Biochemist: The target is an addiction module antidote protein from Pseudomonadota: MTVTTREFDAARYLKNEKMMAMYLETVLEEGTTAEFIQALNTVARAKGMSELAEKTGIGRESLYKTLSSEKPRFDTILKIISALGLSLSINAKDAVA

Our starting nanobody, numbered sequentially, is: QLQLQESGPGLVKPSETLSLTCTVSGGSVNSKGQYWGWIRQPPGKGLEWIGHINRKEYTFYEPSLENRVTISVDTSKNQFSLKLSSVTAADTAVYYCARANLGFRVTHRGQGTLVTVSS

Co-folded model of the target and the binder:
């Protein structure tokens, strides 16, 4: 028997920026682009689409479309990440063999 | 191939700590893209997700339990564990260890172990 996502809805546990960052970092590092966009959608819904629309200046309908897109614009993704109180960083992989 | 096996006491006294271990074979608890966690089913009720942990030891707990639950991983033994403190009769359930993907969907589950909280 498989436990459904309703019984463990990640949005319930994404209460603050630290938890959002931990979740998104893991998916970015270990998942696909599509999984990252889905994860970002989950975090955005936990934060609240109306609040996010206000902070980004992007209409709520456009946010829904971006976060359900296979190939969203990167500048829009960066605006969403920033509005969530998060940032991206680029790190060299010099420690990896 | 991948197998999950719960172990631990089947009877726990009220106010004590419920402690279970999940032994993983046919895979590694340190694998990328995986979450390791616990679910339970109280008698006559649906499945309840307790929480999970990943290879970076990031933990995500059910809010109603978070003050009583600790999930940890031991990579040297390829195991992960559950401790649930201050148990009451309401914690009586079949407990399952599980593996989930990055979307938190369960992909594998153990057979379950009944834990009864009783004097």
């Amino acid at each position: 028997m498989t436990v459904t996502t309703r019984e463990f809805d990640a949005a319930r546990y994404l209460k603050n920026e630290k938890m959002m960052a931990m979740y998104l970092e893991t998916v970015l590092e270990e998942g696909t682009t599509a999984e990252f966009i889905q994860a970002l959608n989950t975090v955005a819904r936990a934060k609240g689409m109306s609040e996010l629309a206000e902070k980004t200046g992007i209409g709520r309908e456009s946010l829904y479309k971006t976060l359900s897109s296979e190939k969203p614009r990167f500048d829009t993704i960066l605006k969403i990440i920033s509005a969530l109180g998060l940032s991206l960083s680029i790190n060299a992989k010099d420690a990896v063999a | 191939q991948l197998q999950l096996q719960e172990s631990g006491p089947g009877l726990v006294k009220p106010s004590e700590t419920l402690s279970l271990t999940c032994t993983v074979s046919g895979g590694s608890v340190n694998s990328k893209g995986q979450y390791w966690g616990w679910i339970r089913q109280p008698p006559g009720k649906g499945l309840e997700w307790i929480g999970h942990i990943n290879r970076k030891e990031y933990t995500f707990y059910e809010p109603s339990l978070e003050n009583r639950v600790t999930i940890s991983v031991d990579t040297s033994k390829n195991q992960f564990s559950l401790k649930l403190s201050s148990v009451t009769a309401a914690d009586t359930a079949v407990y399952y260890c599980a593996r989930a993907n990055l979307g938190f969907r369960v992909t594998h589950r153990g057979q379950g172990t009944l834990v009864t909280v009783s004097s």

How does it sit?

Structural biologist: All structures and binding effects here are computed, not measured. The nanobody lies against a mostly helical surface. Its CDR2 residues R55 and K56 form salt bridges with the target's E25, E29 and E30 patch, while its F60 nestles against target L14, M19 and Y23. CDR3 and framework residues add nonpolar contacts.

Biochemist: Mutated residues are the binder's, and their partners the target's. What about K32R in CDR1 with L102H, G103F and R105T in CDR3? K32 touches E30 and L102 touches V27; the others lack steady partners.

Structural biologist: This variant is computed to be favorable and becomes the baseline. R32 hydrogen-bonds to E29's backbone, H102 makes a backbone hydrogen bond with Y23, and F103 covers E35, Q38 and A39. The broader interface probably helps, though no mutation is isolated.

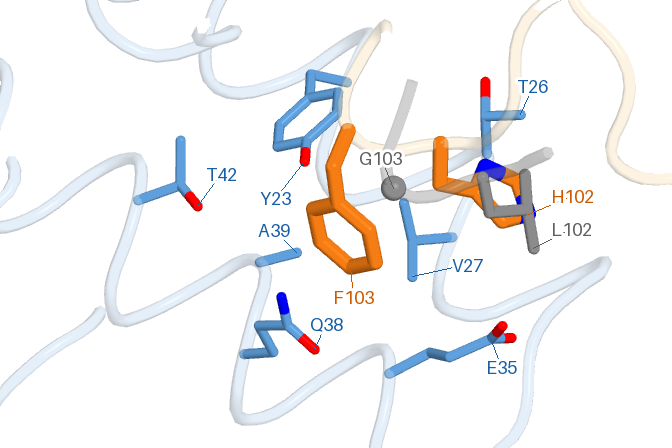
L102H and G103F near target Y23, V27 and Q38, with old side chains gray, new ones orange and target residues blue. Here and below, any dashes link polar atoms that lie close in one sampled model; the text follows the consensus of the predictions, so the two can differ.

Biochemist: And R55N, Y58R, T59L and H102I? R55 pairs with E30, Y58 meets M22 and E25, T59 grazes M19 and M22, and H102 bonds to Y23.

Structural biologist: They are computed to be unfavorable. R58 gains a salt bridge to E29, but losing the E30 bridge and Y23 bond may outweigh it.

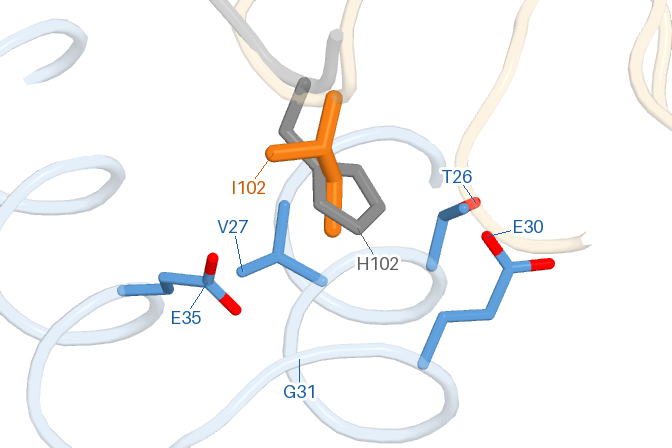
H102I beside target T26 and V27.

Biochemist: What of N54Y, Y58I, F103Y and F104M? N54 hydrogen-bonds to T26 and Y58 to E25; F103 covers Q38, and F104 meets A10 and Y13.

Structural biologist: The combination is computed to be strongly unfavorable. No reliable pose emerges, so contacts cannot explain why.

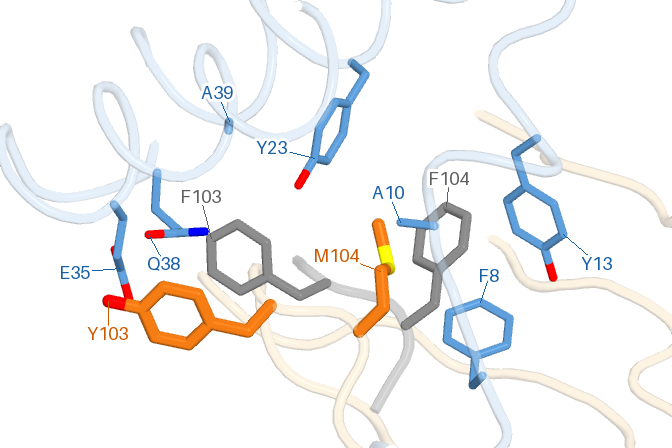
F103Y and F104M near target A10, Y13 and Q38.

Biochemist: Take K56A, Y58R, F60Y and V106A. Their current partners include E29, E25, L14 and F8, respectively.

Structural biologist: That is computed to be very unfavorable. R58 pairs with E25, but A56 and A106 lose steady contact and Y60 leaves L14. Lost charge pairing and packing plausibly both matter.

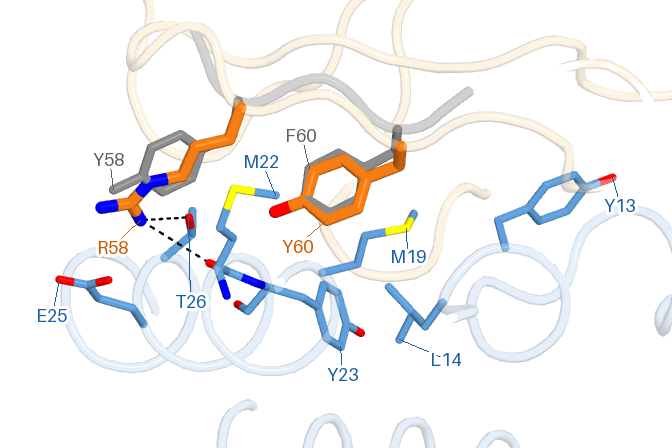
F60Y and Y58R near target L14, M22 and E25.

Biochemist: How about Y35R, N54L, Y58M and F60Y? Binder Y35 brushes Y23 and T26, N54 and Y58 bond to T26 and E25, and F60 sits against L14.

Structural biologist: These are computed to be markedly unfavorable, with no dependable pose. Removing two hydrogen-bonding side chains might contribute.

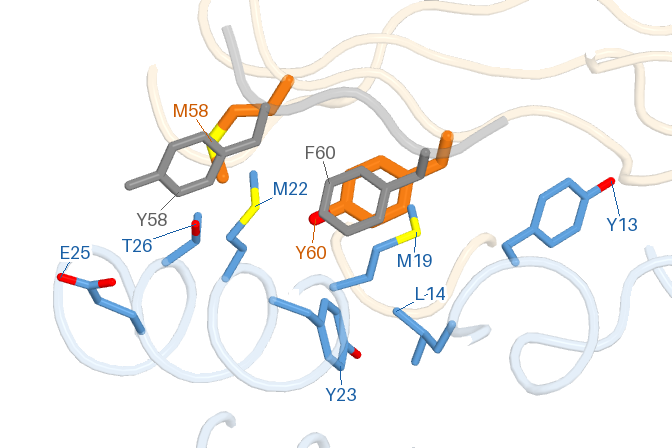
F60Y and Y58M beside target M19, M22 and E25.

Biochemist: And R32K, K56R, F104L and V106Y? R32 bonds to E29, K56 bridges E25 and E29, F104 meets A10 and Y13, and V106 meets F8.

Structural biologist: The effect is computed to be strongly unfavorable. K32 only grazes E30, R56 trades E25 for E30, L104 moves to Y23, and Y106 stays on F8. Packing also thins elsewhere, suggesting a poorer overall fit.

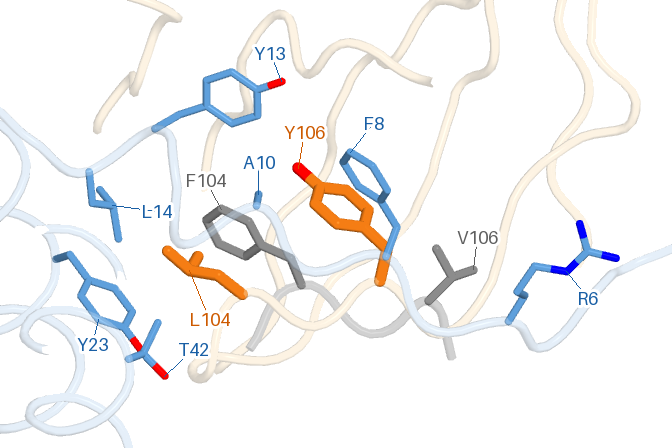
F104L and V106Y near target F8, A10 and Y23.

Biochemist: Consider Y35T, Y58F, F104Y and V106F. Y35 skims Y23, Y58 bonds to E25, F104 touches Y13, and V106 touches F8.

Structural biologist: Together they are computed to be highly unfavorable. The pose is too uncertain to reveal a cause.

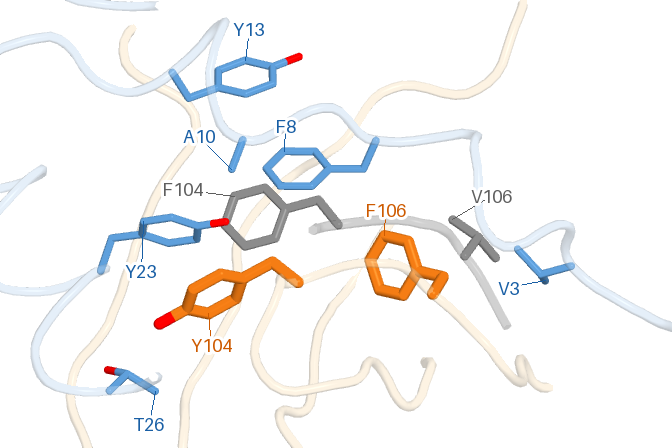
F104Y and V106F beside target F8 and Y13.

Biochemist: Within CDR2, what about K56N, Y58L, F60L and Y61H? K56 and Y58 engage E25, F60 covers L14, M19 and Y23, and Y61 brushes Y13.

Structural biologist: This set is computed to be strongly unfavorable. N56 forms no salt bridges, L58 meets M22 and Y23, and L60 shifts to Y13. CDR2 apparently loses both polar and hydrophobic anchors.

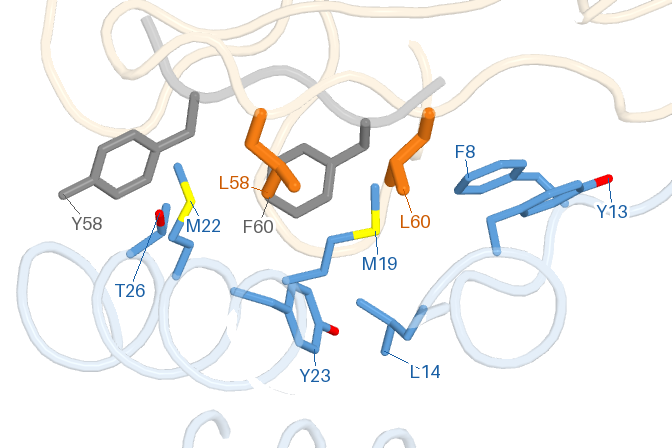
F60L and Y58L near target Y13, M22 and Y23.

Biochemist: And F60Y, H102T, F103M and T105I? F60 and H102 contact Y23, F103 covers Q38, and T105 has no steady partner.

Structural biologist: They are computed to be very unfavorable. Without a trustworthy pose, the reason stays open.

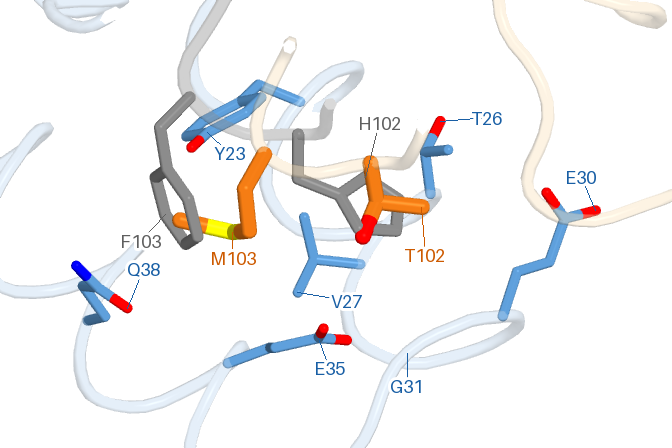
F103M and H102T near target Y23, V27 and Q38.

Biochemist: Suppose F60Y and F104L accompany the reversions H102L and F103G. The old partners include M19, Y13, V27 and Q38, respectively.

Structural biologist: That variant is computed to be strongly unfavorable. Y60 gains a hydrogen bond to Y23's backbone and L104 reaches F8, but the V27 and Q38 contacts go. Those losses may explain only part of the drop.

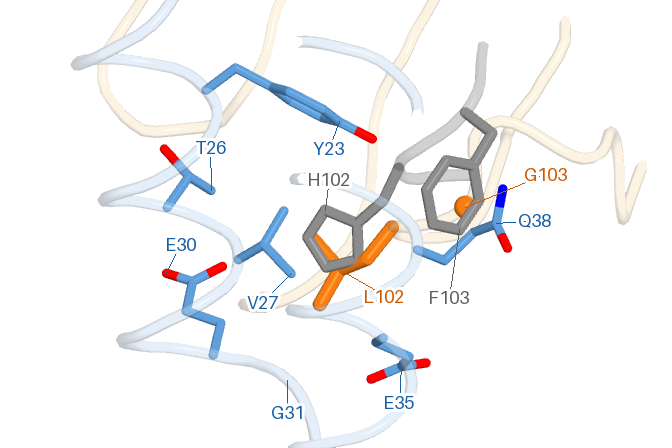
H102L and F103G beside target Y23, E30 and Q38.

Biochemist: What about R32Y, G33L, Y58F and F60Y? R32 bonds to E29, G33's backbone to E30 and Y58 to E25, while F60 touches L14.

Structural biologist: The result is computed to be unfavorable. L33 adds packing around V27, but Y32 and F58 lack the old hydrogen bonds and Y60 leaves L14, probably a net cost.

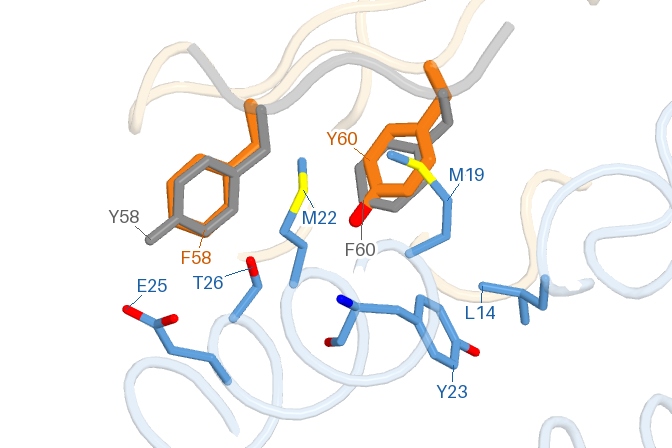
F60Y and Y58F near target L14, Y23 and E25.

Biochemist: And R32K, H102L, F103G and T107D? The first three contact E29, Y23 and Q38, respectively; T107 has no regular partner.

Structural biologist: These mutations are computed to be unfavorable. L102 keeps the backbone bond to Y23, so losing the E29 bond and F103's packing seems a likelier cause.

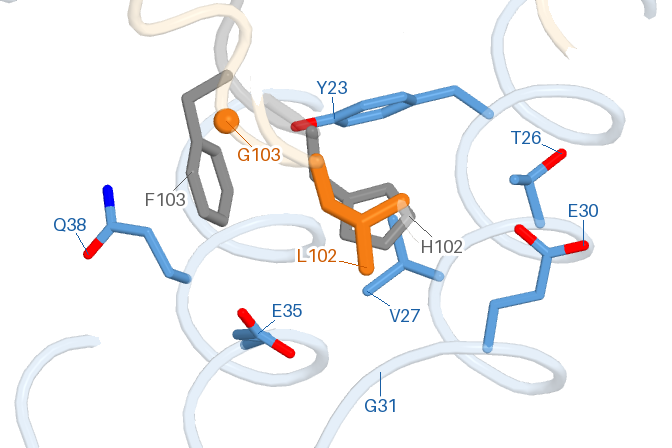
H102L and F103G near target Y23, V27 and E35.

Biochemist: How do A100Y, H102L, F103G and F104L fare? A100 lacks steady contact, while the others meet V27, Q38 and A10, respectively.

Structural biologist: They are computed to be unfavorable. Y100 finds no partner, L104 meets Y13 and Y23, and the pose shifts. Binder E66 loses its salt bridge to target K15, which may add to the cost of removing F103.

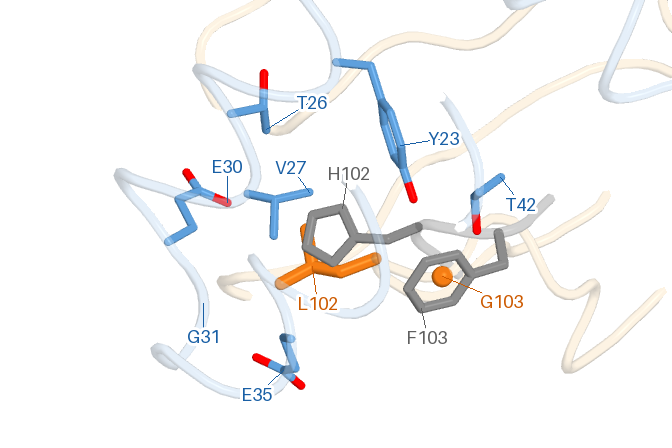
H102L and F103G beside target Y23, T26 and E35.

Biochemist: Take N54S, F103H, F104M and V106M, at positions touching T26, Q38, Y13 and F8.

Structural biologist: This one is computed to be highly unfavorable, and no convincing pose is available to explain it.

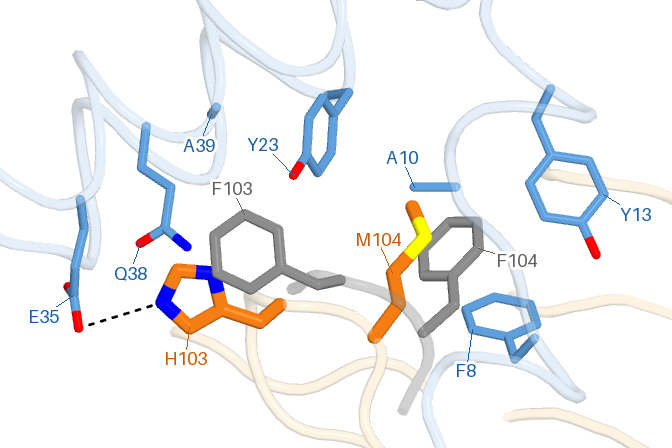
F103H and F104M near target F8, Y13 and Q38.

Biochemist: And H102L, F103G, F104W and T105R? H102 meets Y23, F103 covers Q38, F104 touches A10 and Y13, and T105 is unengaged.

Structural biologist: The change is computed to be roughly neutral, so the baseline stays. W104 spreads across F8, A10, Y13, L14 and Y23, perhaps compensating for the missing F103 ring.

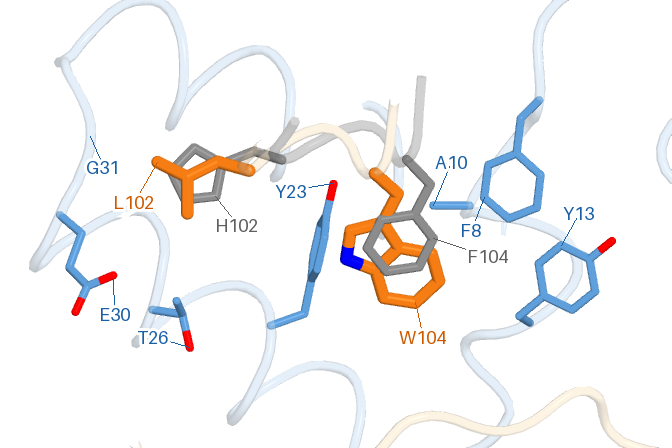
H102L and F104W near target F8, Y13 and Y23.

Biochemist: What of Q34E, Y35D, F104L and V106I? Q34 has no steady partner, Y35 grazes Y23 and T26, F104 meets A10 and Y13, and V106 meets F8.

Structural biologist: This variant is computed to be strongly favorable and becomes the baseline. L104 keeps both partners and joins I106 on F8, while binder H102 gains a hydrogen bond to target E30. The branched side chains may fit better around F8. Binder E34 and D35 make little or no contact, but could act indirectly.

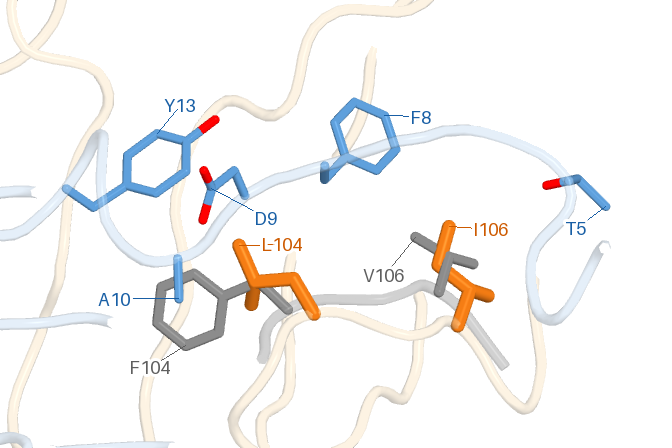
F104L and V106I beside target F8, A10 and Y13.

Biochemist: From there, what about K56R, F60V, F103I and I106L? K56 bridges E25 and E29, F60 contacts L14, M19, M22 and Y23, F103 covers Q38, and I106 meets F8.

Structural biologist: That is computed to be strongly unfavorable. No pose is reliable, though replacing two well-packed rings with smaller side chains could be responsible.

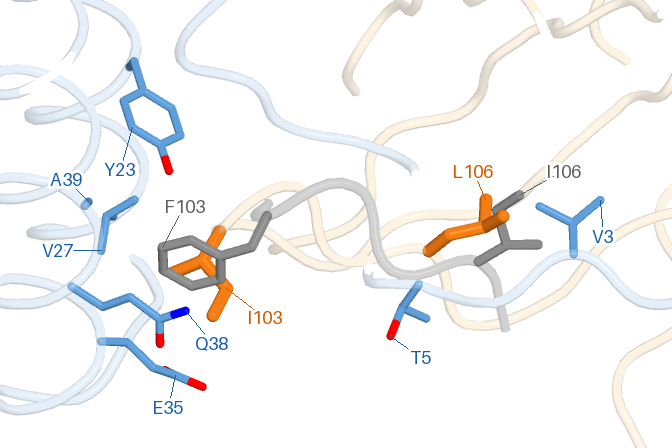
F103I and I106L near target E35, Q38 and A39.

Biochemist: Which design is best overall?

Structural biologist: The one carrying K32R, Q34E, Y35D, L102H, G103F, F104L, R105T and V106I, predicted to be far better than the start: QLQLQESGPGLVKPSETLSLTCTVSGGSVNSRGEDWGWIRQPPGKGLEWIGHINRKEYTFYEPSLENRVTISVDTSKNQFSLKLSSVTAADTAVYYCARANHFLTITHRGQGTLVTVSS

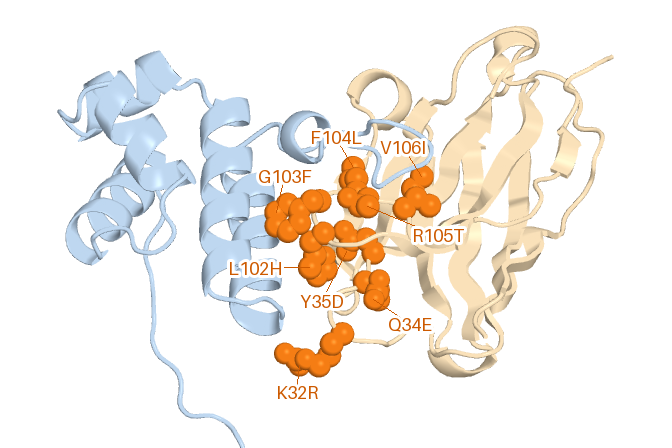
The final complex, with the target pale blue, the binder pale orange and mutated side chains as orange spheres.

Biochemist: So what does this target want?

Structural biologist: The predictions favor positive charges and hydrogen-bond donors facing target E25, T26, E29 and E30, supplied by binder R32, N54, R55, K56, Y58 and H102. They also favor three packing sites: binder F60 against target L14, M19 and Y23; F103 against target E35, Q38 and A39; and L104 with I106 around target F8. Leucine at 104 depends on context, since it also appears in unfavorable variants.

They argue against stripping CDR2's polar contacts, replacing F60 even with tyrosine, or putting an aromatic ring at 106. Because the mutations come in groups, each single-position preference remains an inference.